Client: The target is a NifU family Fe-S cluster assembly protein of the SUF system, from the DPANN archaea, possibly just one domain of it.

Target sequence: MMYQEHILDLYKHPHNTGRLKGATHSHRGHNPLCGDDISIELIVDGEKRVKDVKFHGNGCALCIASASLITDAVKGKHIDTVLRLKKDDVLGMMKIPVSHVRLKCVLLPLEAVQKTIINSRGISSTE

Starting 73-residue minibinder: HFFKEKMEKLAKQLAIVAKRVTPKDMRSAKRLLNRGLALADKVEKGEASDEEFEAWDMSHSLFQAIVRKYLNQ

A model of the two together, with the target as the first chain:
């Protein structure tokens, strides 16, 4: 497979798009340098697992593909597992080389998902 | 035509804010639009090299950044 075919497919047919009725957690990720603007919505259940997830908004192909992959990966997971995801985990999911100037596009969805959890719990960097 | 439509949607948004866009940003936006349109067909057909796909996506992203700069004013 051409390595870009995977990214193109996720860009044209993104996973988990839309609005999530009854979302318990949400966050808008925005990158003014490339104009990416996505919102992520979660339902986190009483056992602190991501029961469902959706995203919506506008972004470049790398951002939209990353959002699809990240939302697939966090579904069903405990929020602590989600908070432990790192840059290298996302890059591994992309399965293509990502240039340094594109890292912010690729990482925006992970950061947005993690912030849905951090912000809703009242946990901040000062805690 | 998915990739062309992405560029055309931004072009319509640029037209809404055109009177507010500086001459420098308008020149940049037009170059990025033309570059994205020139690549869109090749990307759509799966005939683009990795470099051509990157050029399309960067052109789209930078065009989007200019347009959104003025939509948010």

Where is the site?

Consultant: It spans the target's N-terminal stretch, including Y3, L8, Y11 and K12, the loops carrying C34 and C60, and nearby D37 and R102. The binder faces it mainly with helices 1 and 3. All structures and outcomes here are computed, and none is measured.

Client: What do the binder mutations K6R and E54D do?

Consultant: They are predicted to stabilize the complex, making this mutant the baseline. In helix 1, R6 adds a hydrogen bond to its packing against target Y11. In helix 3, the shorter D54 keeps the salt bridge to target R102 and gains a hydrogen bond to target Y3. Either mutation could be responsible.

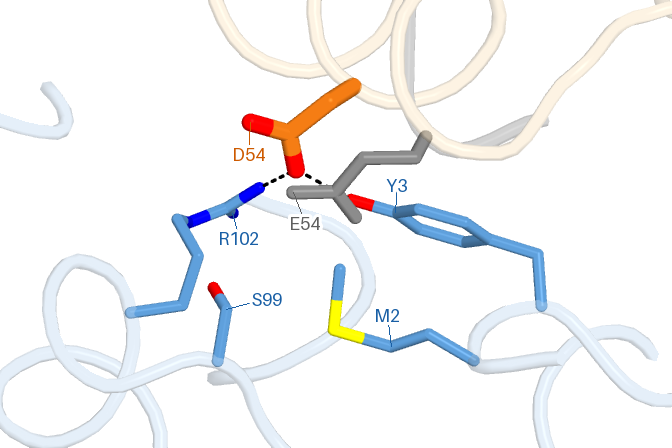
E54D beside target Y3 and R102, with the old side chain gray, the new orange and target residues blue. Here and below, any dashes link polar atoms that lie close in one sampled model; a bond that most other predictions lack is treated as absent in the text.

Client: And F2Y, D54K and W56Y?

Consultant: The prediction is strong destabilization, with no reliable pose. In the baseline, F2 and W56 both lie against target Y11. Lysine at 54 would put a positive charge beside target R102, a plausible cause, though the aromatic swaps may contribute.

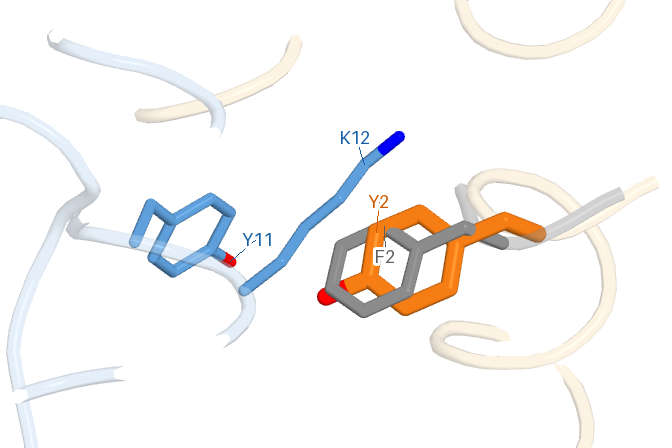
F2Y, overlaid on the earlier pose, near target Y11 and K12.

Client: What about V21I, D57T and Q64A?

Consultant: This mutant is predicted to stabilize the complex and becomes the baseline. In helix 3, T57 gives up the salt bridge to target R102 but keeps the hydrogen bond to the target's A61 backbone, so that charge seems dispensable. A64 only grazes target N58, and loop position 21 makes no lasting contact. Binder S61 gains packing on target G35 and G59, while R6 loosens from Y11.

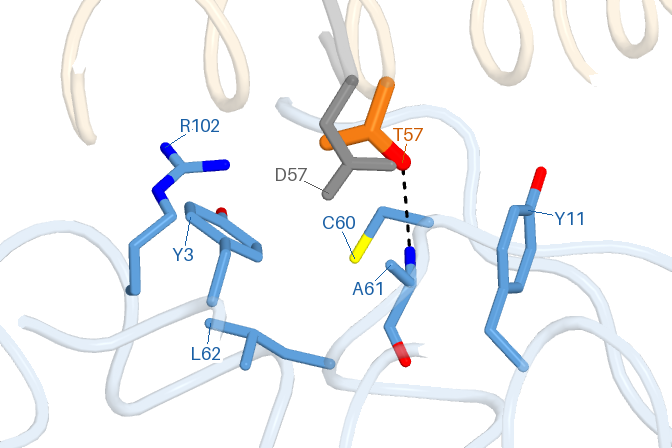
D57T among target C60, A61 and R102.

Client: F53M with L62V?

Consultant: They are predicted to destabilize the complex greatly. M53 still touches target Y3 and L8, but the shorter V62 loses leucine's contacts with target C34 and G35. The binder shifts, and T57 and S61 lose their hydrogen bonds to the target backbone. Leucine's reach may help seat helix 3.

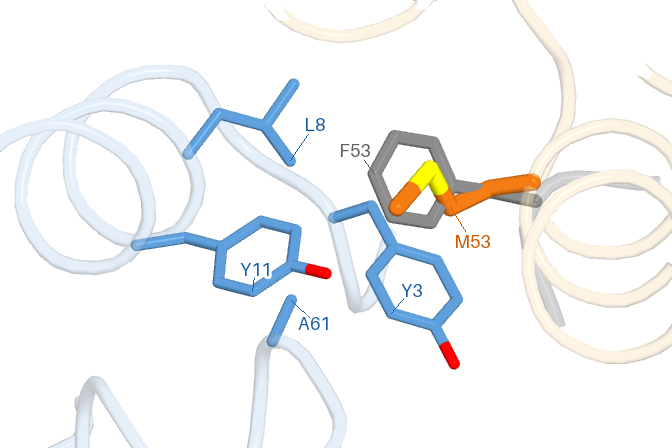
F53M beside target Y3 and L8.

Client: F3E and M58D?

Consultant: Severe destabilization is predicted, and the binder's placement is uncertain. F3 normally rests on target Y11 and K12, and M58 on target C34 and R102. Carboxylates probably replace that nonpolar packing poorly, even with positive charges nearby.

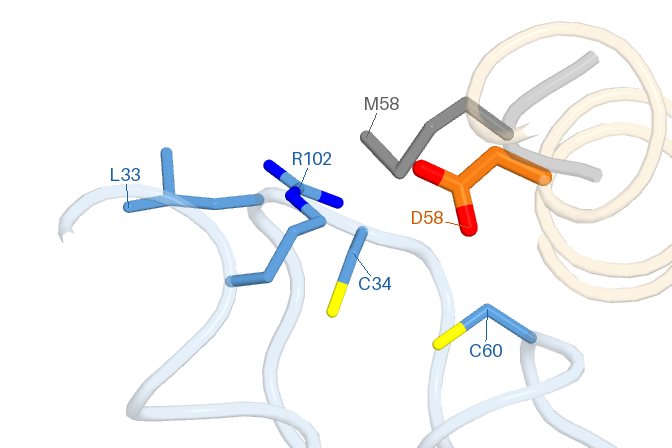
M58D, overlaid on the earlier pose, near target C34 and R102.

Client: How do F53L and S61L fare?

Consultant: Together they are predicted to destabilize the complex sharply. L53 keeps target Y3 but loses L8. L61 touches target N58 and G59 but has no hydroxyl for serine's hydrogen bond to the C34 backbone. Its bulk may also push the helix away, since T57 loses its bond to target A61.

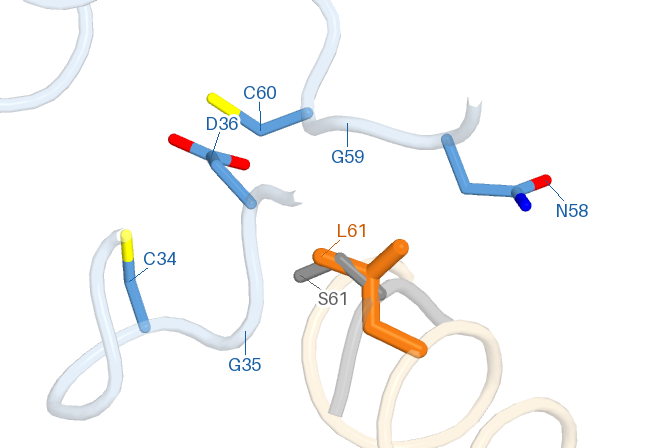
S61L near target C34, N58 and G59.

Client: R6H, S61A and A65N?

Consultant: The complex is predicted to be far less stable, with no dependable pose. R6 and A65 only brush the target in the baseline, which points suspicion at S61A. Alanine is small enough to fit, but lacks the hydroxyl that bonds to target C34.

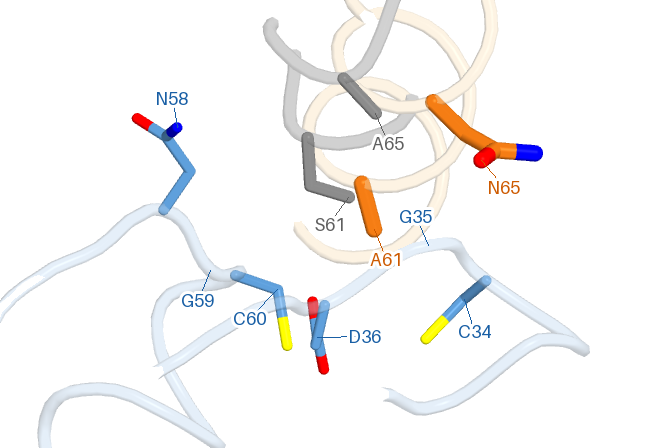
S61A and A65N by target C34, G35 and G59.

Client: R6E with M58A?

Consultant: A large destabilization is predicted. E6, like arginine, hardly meets target Y11. A58 loses target C34 and scarcely reaches R102. The binder moves, and its D50 lets go of target M1 and M2, suggesting that methionine's length helps hold the pose.

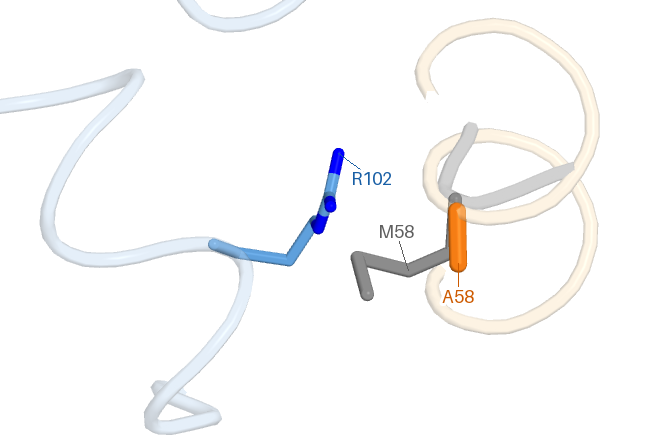
M58A near target R102, with the old binder overlaid on the new pose.

Client: R6E again, with S61K and A65S?

Consultant: These are predicted to destabilize the complex heavily, leaving its geometry unresolved. Positions 6 and 65 have little contact to lose. A long, charged lysine probably fits badly where serine nestles against target G35, G59 and C60.

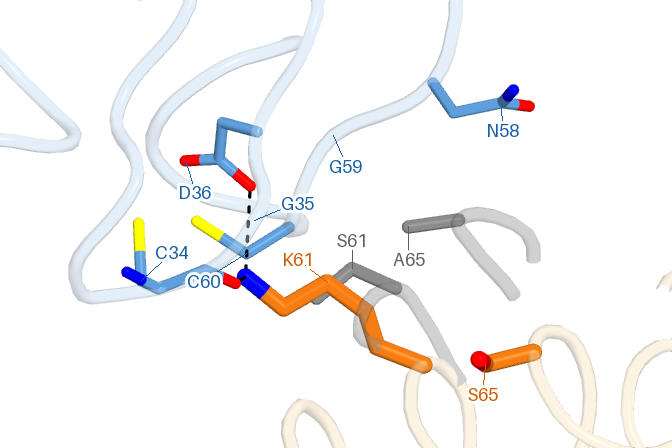
S61K and A65S by target G35, G59 and C60.

Client: R6M and F53T?

Consultant: Predicted stability falls steeply, and no trustworthy pose emerges. R6 is peripheral, whereas F53 covers target Y3 and L8. Threonine's polar hydroxyl may suit that hydrophobic patch poorly.

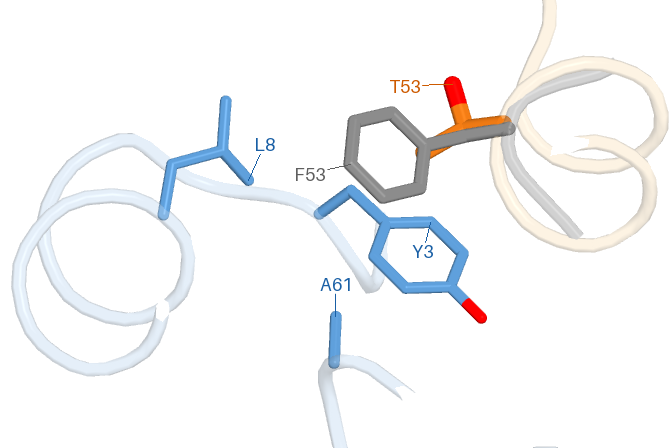
F53T, overlaid on the earlier pose, near target Y3 and L8.

Client: D50E and S61F?

Consultant: The pair is predicted to destabilize the complex markedly, with no clear docking position. D50, in helix 3, hydrogen-bonds to the target's M2 backbone, and a longer acid might overshoot. Phenylalanine at 61 removes the hydroxyl and probably crowds the target's cysteine loops.

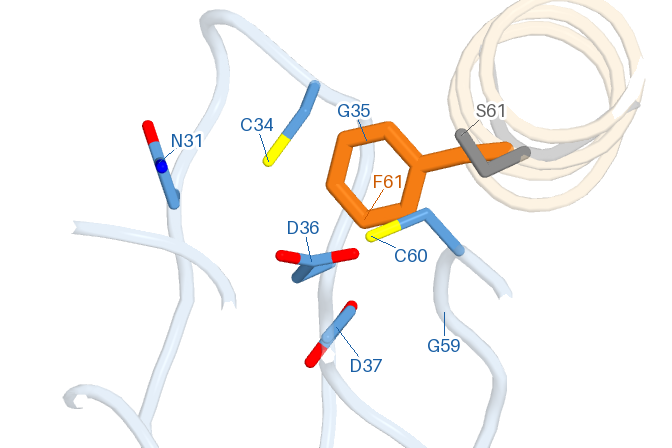
S61F, overlaid on the earlier pose, near target C34, G35 and C60.

Client: F3Y, M58A and R68Y?

Consultant: Substantial destabilization is predicted. Y3 of the binder preserves the packing on target Y11 and K12. However, A58 makes no lasting contact, and Y68, late in helix 3, forfeits the salt bridge to target D37. Either loss could explain the result.

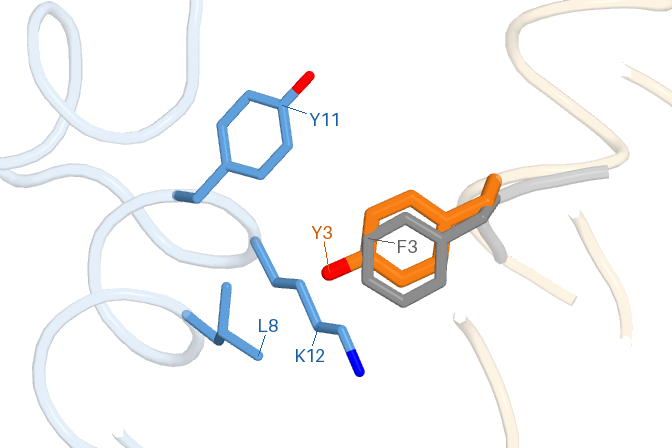
F3Y against target Y11 and K12.

Client: F53V with F63L?

Consultant: The predictions have them stabilizing the complex, so both enter the baseline. V53 keeps target Y3 and releases L8, while position 63 has no steady target contact before or after. D50 gains a hydrogen bond to the target's Y3 backbone, and T57 packs on target A61 instead of C60. A compact hydrophobic residue may let the helix settle better, though F63L could act indirectly.

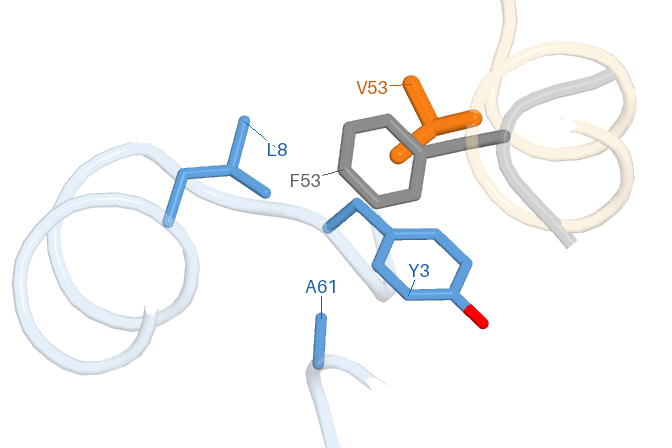
F53V beside target Y3 and L8.

Client: V53L and A65Y?

Consultant: Predicted stability is essentially unchanged, and the baseline stays. L53 reaches target L8 as well as Y3. Where alanine skims target G35, Y65 packs on P32, G35 and D37 and hydrogen-bonds to H30. The contacts don't explain the lack of gain. Leucine looks tolerable at 53, which casts more suspicion on S61L earlier.

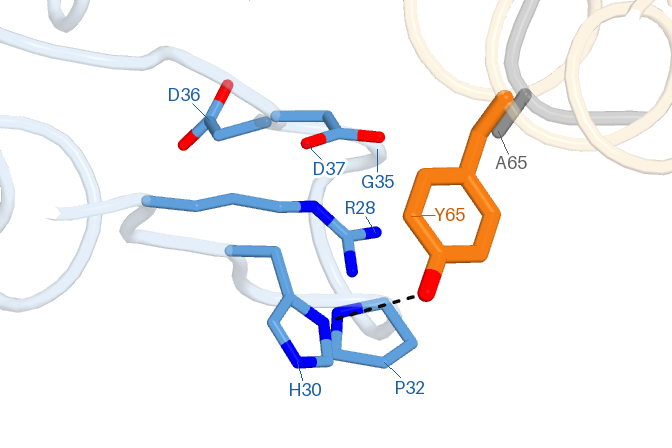
A65Y near target H30, P32, G35 and D37.

Client: F3Q, M58N and S61G?

Consultant: They are predicted to destabilize the complex drastically, with the pose in doubt. Polar amides replace the ring against target Y11 and the methionine against target C34, C60 and R102. Glycine removes serine's hydroxyl and may weaken the helix.

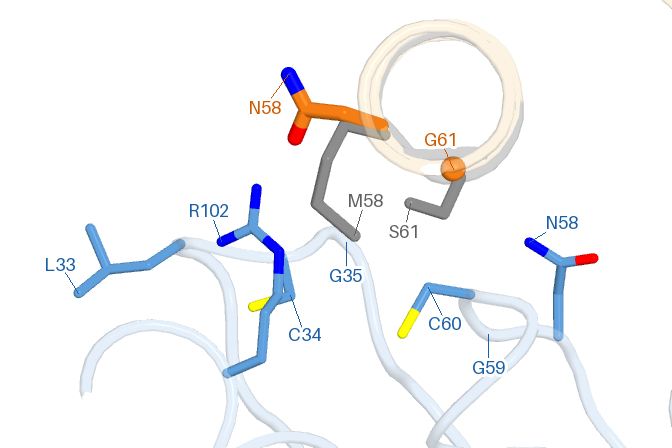
M58N and S61G, overlaid on the earlier pose, near target C34, C60 and R102.

Client: E44K and D54M?

Consultant: Major destabilization is predicted, again without a reliable pose. E44, in helix 2, pairs with target K12, and lysine would likely repel it. Methionine at 54 cannot reproduce the salt bridge to target R102 or aspartate's hydrogen bond to Y3.

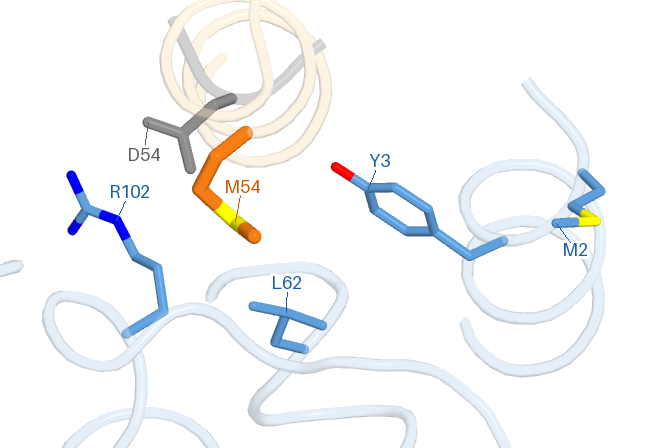
D54M near target Y3 and R102.

Client: Which design comes out best?

Consultant: The one carrying K6R, V21I, F53V, E54D, D57T, F63L and Q64A. Its complex is predicted to be far more stable than the starting one, with a confidently modelled interface.

Final sequence: HFFKERMEKLAKQLAIVAKRITPKDMRSAKRLLNRGLALADKVEKGEASDEEVDAWTMSHSLLAAIVRKYLNQ

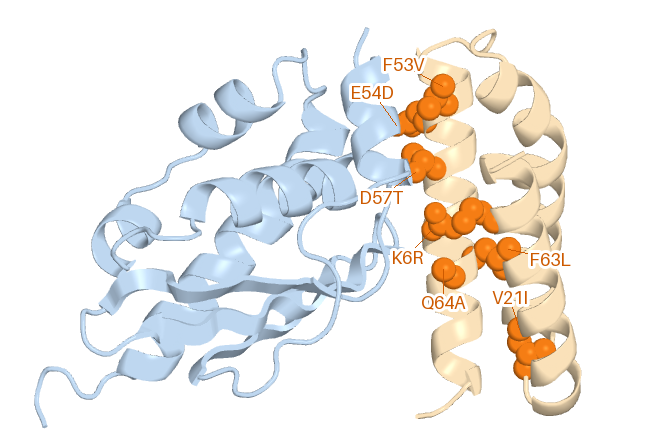
The final complex, with the target pale blue, the binder pale orange and mutated side chains as orange spheres.

Client: What does this target want from a binder?

Consultant: The predictions favor aromatic rings at binder positions 2, 3 and 56 against target Y11, and a hydrophobic residue such as valine at 53 against target Y3. At the cysteine loops, they favor M58 and L62 for nonpolar packing, and S61 for a small side chain that bonds to the backbone. T57 and D50 add further bonds to the target backbone. Binder D54, E44 and R68 complement target R102, K12 and D37.

They disfavor replacing S61, shortening M58, putting polar residues in place of F3 or V53, and removing the acid at 54. Extra contacts from position 65 bring no evident gain. Since every mutant combines mutations, these individual preferences remain inferences.